The target is an isochorismatase-like domain-containing protein from Tremellomycetes fungi, or possibly one domain of it.

Target sequence: MQKPPPAVLERSNPCSPLSLEPSQIAVLVLDLHAFFFGFVPETGPGVLSASKQLLDFSRRNGFRVAHCLIDADQAAPPHLKSSARANGIAQAAKAKPELLLEPPELRAPSDRDDEPTFLRPPGIVSALESKGIKDWLEQDDIKGVVLVGLSTSGCLINTAKAAADTGLIITVVEDGCADLDPAVHKMVLTKLLVGQCHIVSLDAWEEAWTASS

Starting binder, a 64-residue minibinder: SLNDVKNADDLRRYLRKLMPGLGEEEIDEIVKILSDDDEDDFYLMDIAMYLALYGFTYEEIFKA

The two are predicted to dock like this:
Amino acid sequence: MQKPPPAVLERSNPCSPLSLEPSQIAVLVLDLHAFFFGFVPETGPGVLSASKQLLDFSRRNGFRVAHCLIDADQAAPPHLKSSARANGIAQAAKAKPELLLEPPELRAPSDRDDEPTFLRPPGIVSALESKGIKDWLEQDDIKGVVLVGLSTSGCLINTAKAAADTGLIITVVEDGCADLDPAVHKMVLTKLLVGQCHIVSLDAWEEAWTASS
Amino acid sequence: SLNDVKNADDLRRYLRKLMPGLGEEEIDEIVKILSDDDEDDFYLMDIAMYLALYGFTYEEIFKA
């Protein structure tokens, strides 16, 4: 199947992310904890390199960047079905806190101090439920988000759906996300998100932005 | 392979093979953490995450 046409990747279309000023676009780096890459050994290196390339591009073009991570020091909400499991995993992770950091390739350059990190409890899957992130999006007049992260069926889809419900223009960089099950990854992007999100390759995104600016 | 685990009994058998030095009480605790009171409601990602934090590799989890 050929990729669906980018329905509105023209600057004149108000549904297009290209209609936004750079300062109204935020890249959200979703759950790229170092140890999560071990579950996607075949696609993980590609996700890391695509995410790094996107961040470098985004910083050069004046987009905002935020890092969204699970906070193993918080407790899962007690009435979630997953509560005991989420707490158990978080407790095990606290014995190896270095594994919860992002890889160094994704961190802000030392001369840049405007990339916040937003945290959420274990068991909460949408990054938009992170403390402070909705206020940050509103205060900075963010109208569109560009998403990379792990996993496609976890944090990625849930954040995309939540962003759609807040009225943001959503772009998903398909090279920058992966899932333990490749069939699930493909289904999420091609069936579950395509109706609400611009699904693009990294190169197509960068080419479209560059050509339109 | 973890892909063959469909219920708590499968998970116990899998853990016994993966960690043969583990006692039954330890296995019971792990199963309790990863299952919802013996429900057949497993997220393979959660199980894989738990094992990786104990030092098992993707190959050991999925390809053994």
């Amino acid at each position: 199947m050929q990729k669906p046409p980018p329905a509105v990747l023209e600057r004149s279309n108000p549904c297009s992310p290209l209609s936004l000023e750079p300062s109204q676009i935020a890249v959200l780096v979703l759950d790229l904890h170092a140890f999560f890459f071990g579950f996607v050994p075949e696609t993980g290196p590609g996700v890391l390199s695509a995410s790094k390339q996107l961040l470098d591009f985004s910083r050069r073009n004046g987009f905002r960047v935020a890092h969204c991570l699970i906070d193993a020091d918080q407790a899962a909400p007690p009435h979630l079905k997953s509560s005991a499991r989420a707490n158990g995993i978080a407790q095990a992770a606290k014995a190896k806190p270095e594994l919860l950091l992002e890889p160094p390739e994704l961190r802000a350059p030392s001369d840049r101090d405007d990339e916040p990190t937003f945290l959420r409890p274990p068991g909460i899957v949408s990054a938009l439920e992170s403390k402070g992130i909705k206020d940050w999006l509103e205060q900075d007049d963010i109208k569109g988000v560009v998403l990379v992260g792990l996993s496609t069926s976890g944090c990625l889809i849930n954040t995309a759906k939540a962003a759609a419900d807040t009225g943001l223009i959503i772009t998903v960089v398909e090279d920058g996300c992966a899932d333990l099950d490749p069939a699930v990854h493909k289904m999420v992007l091609t069936k579950l998100l395509v109706g609400q999100c611009h699904i693009v390759s990294l190169d197509a995104w960068e080419e479209a932005w560059t050509a339109s600016s | 392979s973890l892909n063959d685990v469909k219920n708590a009994d499968d998970l116990r058998r899998y853990l016994r093979k993966l960690m043969p030095g583990l006692g039954e009480e330890e296995i019971d605790e792990i199963v309790k953490i990863l299952s919802d009171d013996d429900e057949d409601d497993f997220y393979l990602m959660d199980i894989a995450m738990y094992l990786a934090l104990y030092g098992f590799t993707y190959e050991e989890i999925f390809k053994a």

The target's site combines a greasy patch (Phe35, Phe36, Phe39, Ile89, Ala92, Ala93, Leu180) with positively charged Lys81 and Arg85. The binder starts with its third helix on the patch and its loop residue Asp36 near the charges. Every structure here, and every gain or loss, is a computational estimate rather than a measurement. All substitutions are in the binder.

## Mutant 1

Would discarding a mutant with phenylalanine in place of Ile33, isoleucine in place of Asp36 and serine in place of Met45 mean missing a better binder?

Prediction: No, binding declines. No reliable pose emerges. Ile33, in helix 2, only grazes the target, but Asp36 forms a salt bridge with target Arg85, and Met45, in helix 3, rests on target Phe39 and Leu180. Losing that charge and greasy surface may both hurt.

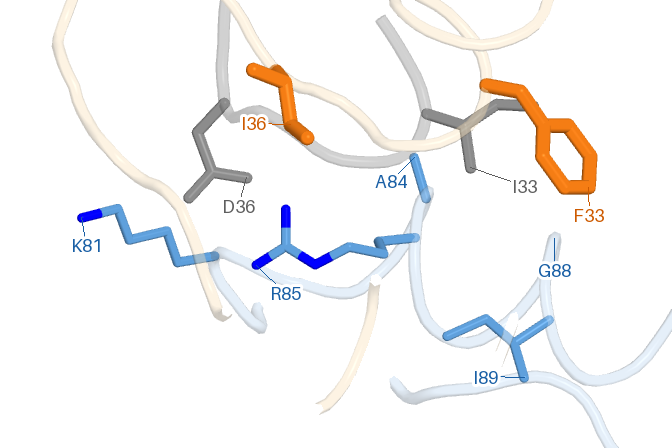
Phe33 and Ile36 near target Lys81 and Arg85, with old side chains gray, new ones orange and target residues blue. Each close-up shows one of several predicted models, with close polar atoms joined by dashes; the text follows the consensus of the predictions, so the two can differ.

## Mutant 2

With isoleucine in place of Ala48, methionine in place of Leu53 and glutamine in place of Phe62, where does the mutant land relative to the running best?

Prediction: Below it, with no dependable pose. All three originals make nonpolar contacts: Ala48 with target Phe39, Leu53 with target Phe35, Ala92 and Ala93, and helix 4's Phe62 with target Leu180. Changed shape or polarity may spoil the fit.

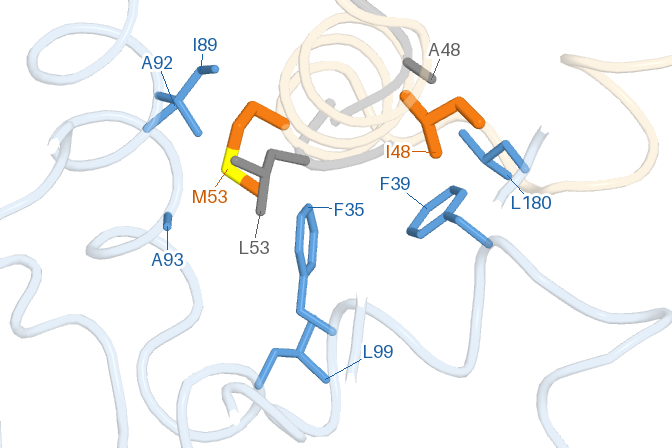
Met53 and Ile48 near target Phe35 and Phe39.

## Mutant 3

Is threonine in place of Ser35, with tyrosine in place of Ala52, an upgrade or a downgrade?

Prediction: An upgrade, and the new running best. Position 35, in helix 2, makes no lasting contact either way. In helix 3, Ala52 touches target Phe39, whereas tyrosine reaches target Phe35 and Gly38. Its ring plausibly covers more of the patch, though neither substitution is tested alone.

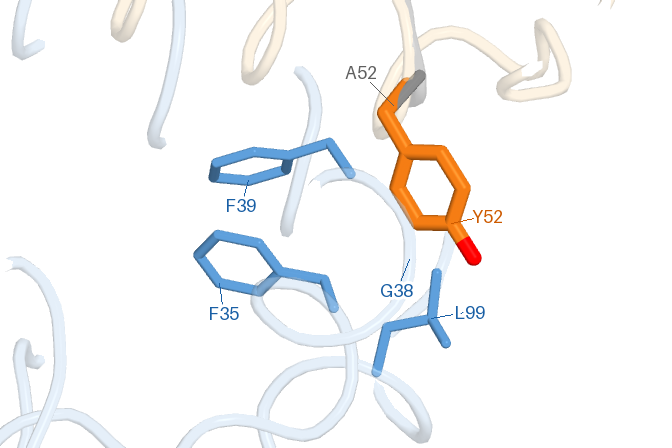
Tyr52 near target Phe35, Gly38 and Phe39.

## Mutant 4

Do glutamate in place of Tyr50, lysine in place of Tyr52 and histidine in place of Leu53 make the binder less effective?

Prediction: Yes, far less. The pose becomes uncertain. Tyr50 lies against target Gly88 and Ile89, and the other two against target Phe35. Charged or polar groups probably suit this oily surface poorly.

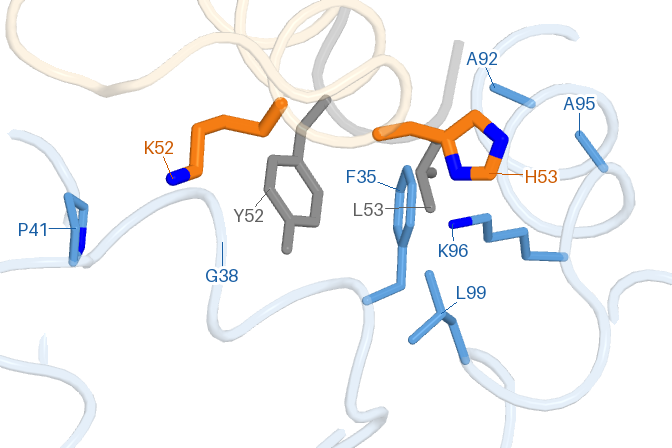
His53 and Lys52 near target Phe35 and Ala92.

## Mutant 5

What do valine in place of Asp46, leucine in place of Tyr50 and glutamine in place of Tyr52 do to affinity?

Prediction: They lower it sharply, leaving no trustworthy pose. Valine cannot reproduce the salt bridge from Asp46, in helix 3, to target Arg85, and both aromatic rings go too. Any of these losses could matter.

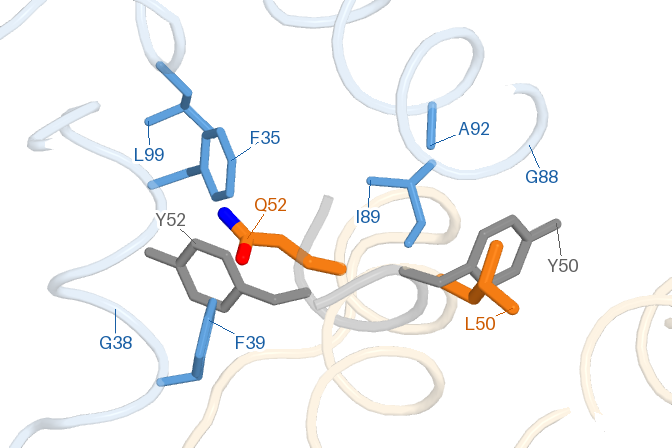
Gln52 and Leu50, overlaid on the earlier pose, near target Phe35 and Ile89.

## Mutant 6

Does a mutant with glutamate in place of Asp46 and tryptophan in place of Tyr50 lose affinity?

Prediction: Yes, it does. Glu46 keeps the salt bridge to target Arg85, but Trp50 finds no stable contact where tyrosine meets target Gly88 and Ile89. That lost packing may be the cost in this setting.

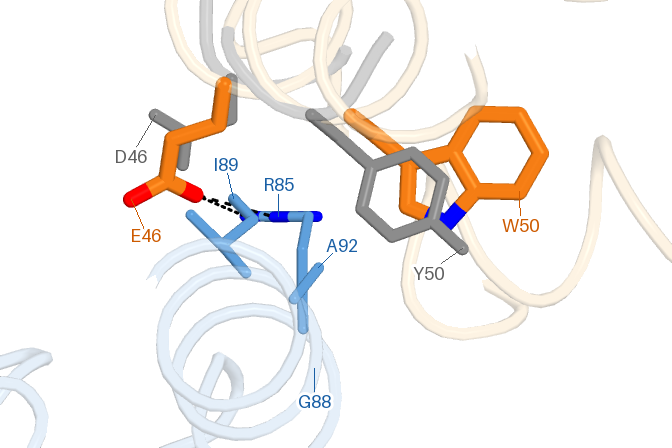
Glu46 and Trp50 near target Arg85 and Ile89.

## Mutant 7

Would skipping asparagine in place of Asp36, threonine in place of Leu44 and glutamate in place of Asp46 mean missing a better binder?

Prediction: Yes, a far better one, which becomes the running best. Asn36 gives up the salt bridge to target Arg85 but hydrogen-bonds to its backbone and touches target Ser82. Glu46 retains its bridge, and position 44 still only brushes target Leu180.

Meanwhile, the binder's Ile33 and Leu34 gain backbone hydrogen bonds to target Arg85, and its Asp41 pairs with target Lys81. This wider polar network may explain the gain.

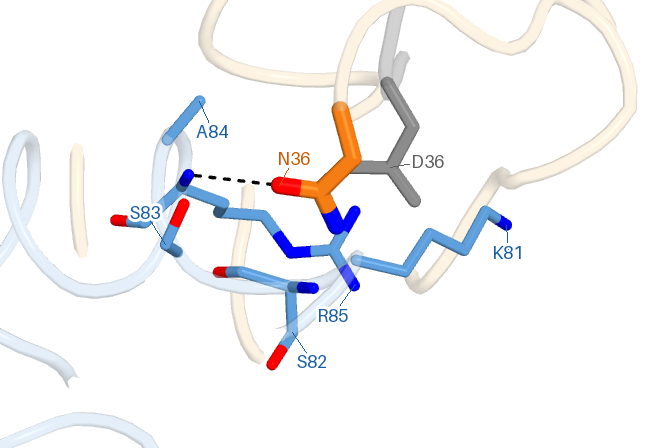
Asn36 near target Lys81, Ser82 and Arg85.

## Mutant 8

Where do leucine in place of Asp38, arginine in place of Tyr50 and tyrosine in place of Leu53 put the mutant relative to the running best?

Prediction: Far below it, without a credible pose. The loop loses Asp38's salt bridge to target Lys81. Arginine also brings positive charge toward a positive region, and tyrosine may overfill leucine's space.

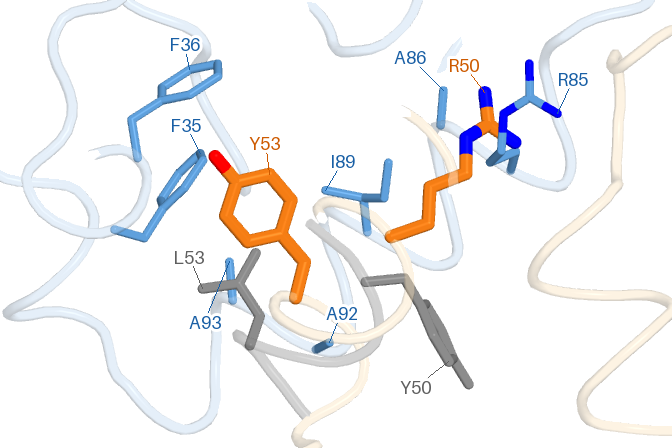
Tyr53 and Arg50, overlaid on the earlier pose, near target Phe35 and Arg85.

## Mutant 9

Are glutamine in place of Leu34, tyrosine in place of Asn36 and valine in place of Asp38 an upgrade or a downgrade?

Prediction: A steep downgrade. No pose is convincing. Leu34, in helix 2, and Asn36 hydrogen-bond to target Arg85, while Asp38 pairs with target Lys81. A bulky ring and a missing charge could disrupt this network.

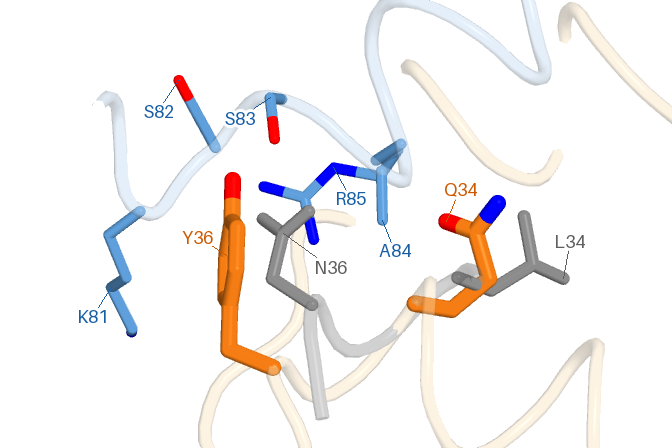
Tyr36 and Gln34, overlaid on the earlier pose, near target Lys81 and Arg85.

## Mutant 10

Is the binder less effective with valine in place of Glu46, alanine in place of Gly55 and phenylalanine in place of Tyr58?

Prediction: Yes, much less, and its placement is unresolved. Loop residue Gly55 skims target Lys96, and Tyr58, in helix 4, lies on target Phe39 and Pro41. As in mutant 5, valine removes the acid facing target Arg85, making it a likely suspect.

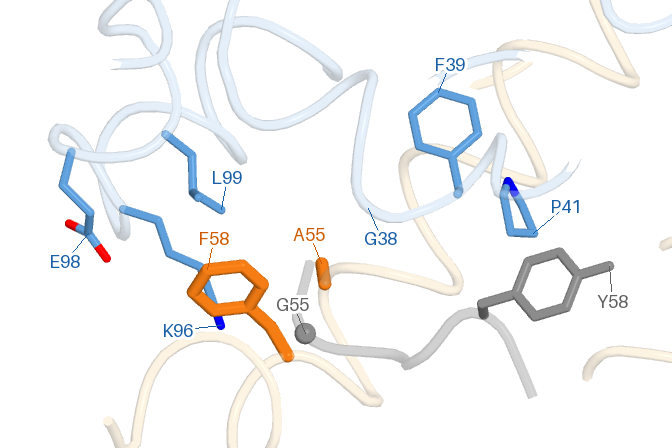
Phe58 and Ala55, overlaid on the earlier pose, near target Pro41 and Lys96.

## Mutant 11

How does affinity respond to glutamine in place of Leu34, glutamine in place of Ala48 and methionine in place of Leu53?

Prediction: It falls steeply. No reliable pose remains. Glutamine puts a longer, polar side chain where alanine meets target Phe39, perhaps a poor match. Gln34 and Met53 also appear in earlier losses, so blame stays unassigned.

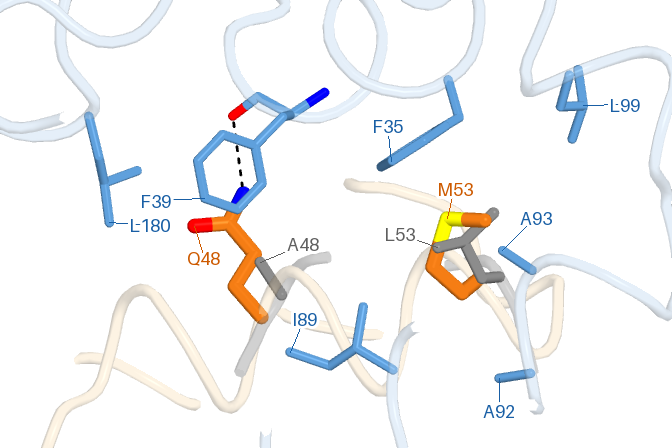
Met53 and Gln48 near target Phe35 and Phe39.

## Mutant 12

Is affinity lost with proline in place of Glu39, isoleucine in place of Phe42 and tryptophan in place of Tyr50?

Prediction: No, it rises, and this becomes the running best. Loop positions 39 and 42 hold no steady contact before or after. Unlike in mutant 6, Trp50 settles on target Gly88 and Ile89, suggesting that its fit depends on its surroundings. The binder's Tyr43 gains contact with target Arg85, though its Ala48 leaves target Phe39.

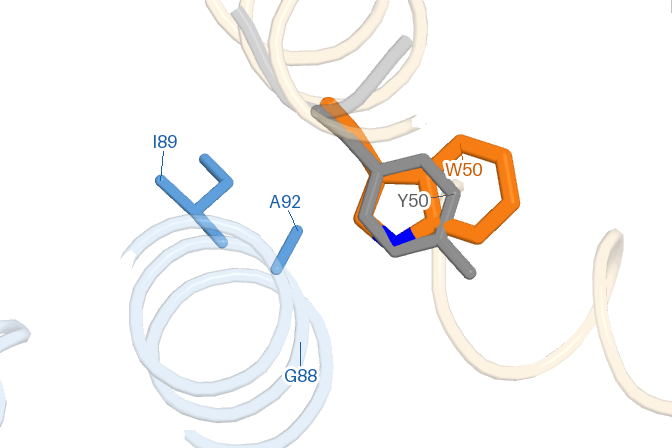
Trp50 near target Gly88 and Ile89.

## Mutant 13

Would passing over serine in place of Gly23, glycine in place of Asp37 and threonine in place of Tyr43 mean missing a better binder?

Prediction: No, binding weakens. Of these loop positions, only 43 engages the target. Tyrosine leans on target Arg85 and hydrogen-bonds to target Ser153, while threonine only hydrogen-bonds to the arginine. The glycine changes could also alter loop flexibility, so the cause is unclear.

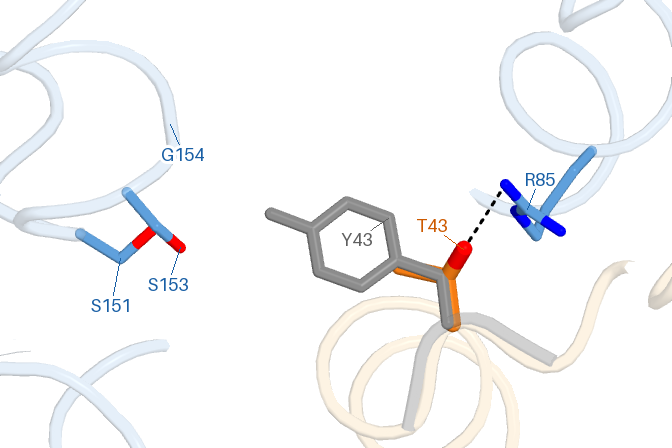
Thr43 near target Arg85 and Ser153.

## Mutant 14

Where does a mutant with lysine in place of Leu22, asparagine in place of Tyr43 and valine in place of Tyr54 stand against the running best?

Prediction: Above it, so all three carry forward. Loop position 22 has no steady contact, Asn43 merely grazes target Arg85, and position 54 still skims target Ala92 and Lys96. Tyr43's contacts thus appear dispensable. The benefit may be indirect, since the binder's Met45 now reaches target Phe36 and its Ala48 regains target Phe39.

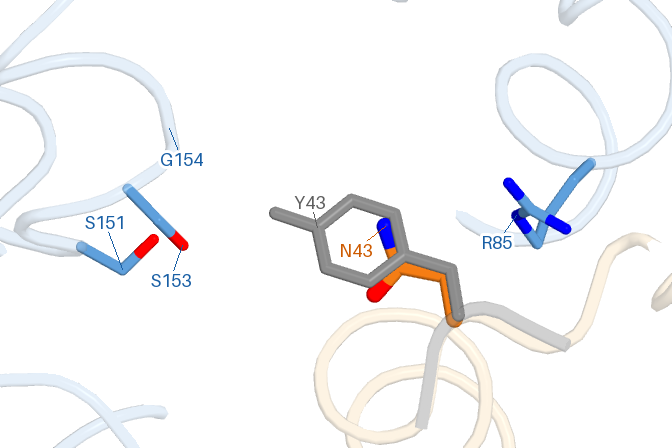
Asn43 near target Arg85 and Ser153.

## Mutant 15

Do valine in place of Leu34, arginine in place of Asn43 and arginine in place of Ala48 amount to an upgrade or a downgrade?

Prediction: A large downgrade. Val34 keeps the backbone hydrogen bond and Arg48 still touches target Phe39, but Arg43 sits close to target Arg85, probably repelling it. Despite new contacts elsewhere, the binder's Ile33 loses its hydrogen bond and its Met45 slips off target Phe36.

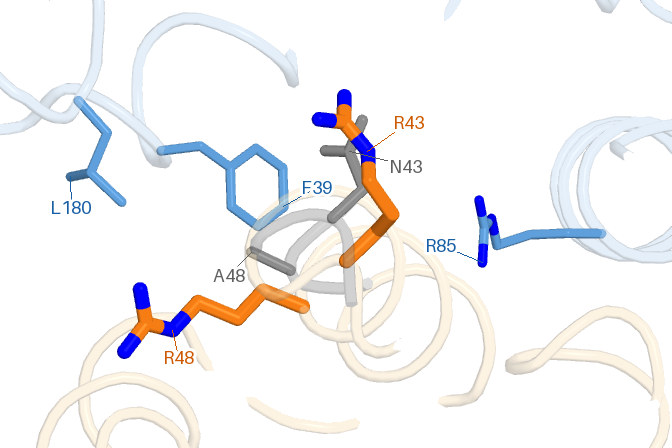
Arg48 and Arg43 near target Phe39 and Arg85.

## Mutant 16

Do aspartate in place of Glu46 and alanine in place of Tyr52 make the binder less effective?

Prediction: Yes, less effective. Asp46 preserves the salt bridge to target Arg85. Alanine keeps target Phe39 but cannot reach target Phe35 or Gly38, and the binder's Trp50 leaves target Gly88. Together with mutant 3, this suggests that the tyrosine ring helps.

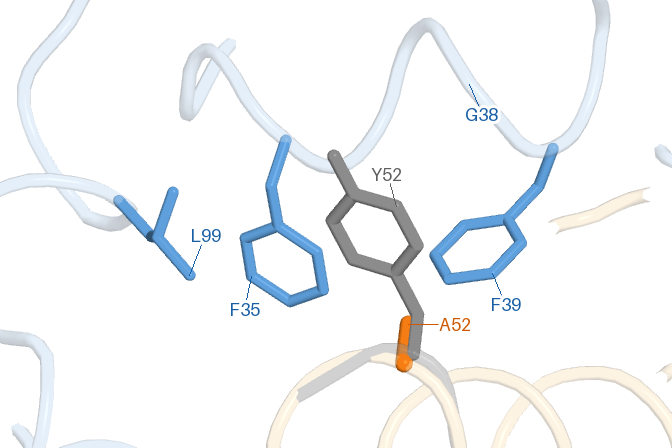
Ala52 near target Phe35, Gly38 and Phe39.

## Mutant 17

What do aspartate in place of Asn36 and tyrosine in place of Val54 do to affinity?

Prediction: They lower it. Asp36 adds a salt bridge to target Arg85 and a hydrogen bond to target Ala84's backbone, while Tyr54 remains peripheral. These contacts do not explain the decline, and either reversion could be responsible.

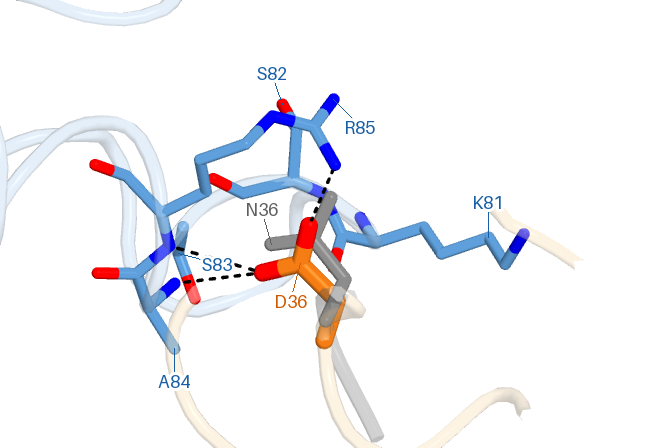
Asp36 near target Ala84 and Arg85.

## Mutant 18

Does the binder lose affinity with glutamine in place of Asn36, phenylalanine in place of Asn43 and isoleucine in place of Leu53?

Prediction: Yes, a great deal. Gln36 hydrogen-bonds to the backbone of target Lys81 instead of Arg85, Phe43 leans on that arginine, and Ile53 keeps leucine's contacts. The binder's Ile33 loses its hydrogen bond, and its Met45 and Trp50 lose some packing, suggesting a shifted fit.

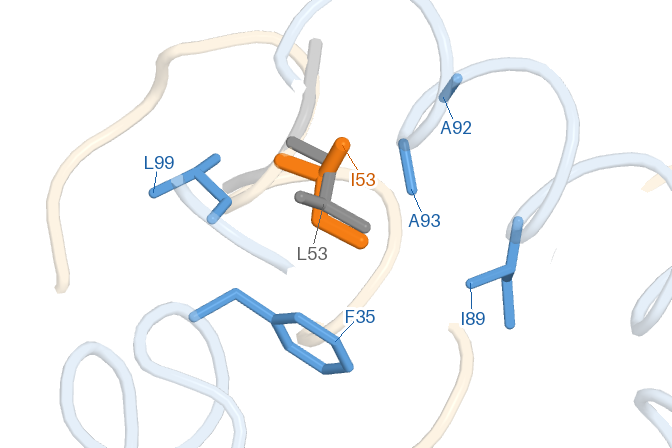
Ile53 near target Phe35, Ala92 and Ala93.

## What this target wants

The best design is mutant 14, which includes the substitutions of mutants 3, 7 and 12. It is predicted to bind far better than the start, with a confidently modelled interface.

Final sequence: SLNDVKNADDLRRYLRKLMPGKGEEEIDEIVKILTNDDPDDINTMEIAMWLYLVGFTYEEIFKA

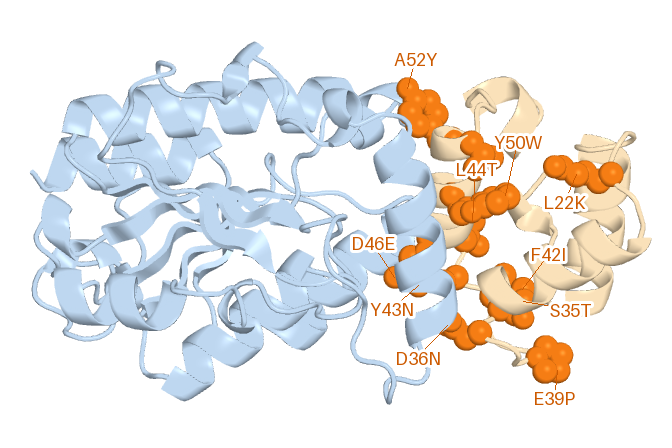
The final complex, target pale blue and binder pale orange, with side chains changed from the start as orange spheres.

The predictions favor a nonpolar binder face over the target's phenylalanines and Ile89: Met45, small Ala48, Met49, Leu53, and aromatic rings at 50 and 52, flanked by Tyr58 and Phe62. Toward target Lys81 and Arg85, they favor acids at binder positions 38, 41 and 46, asparagine at 36, and backbone hydrogen bonds from 33 and 34.

They disfavor positive charge beside target Arg85, greasy replacements for those acids, charged groups on the nonpolar face, and replacing Leu53 or enlarging Ala48. Because substitutions always come in groups, each preference remains an inference.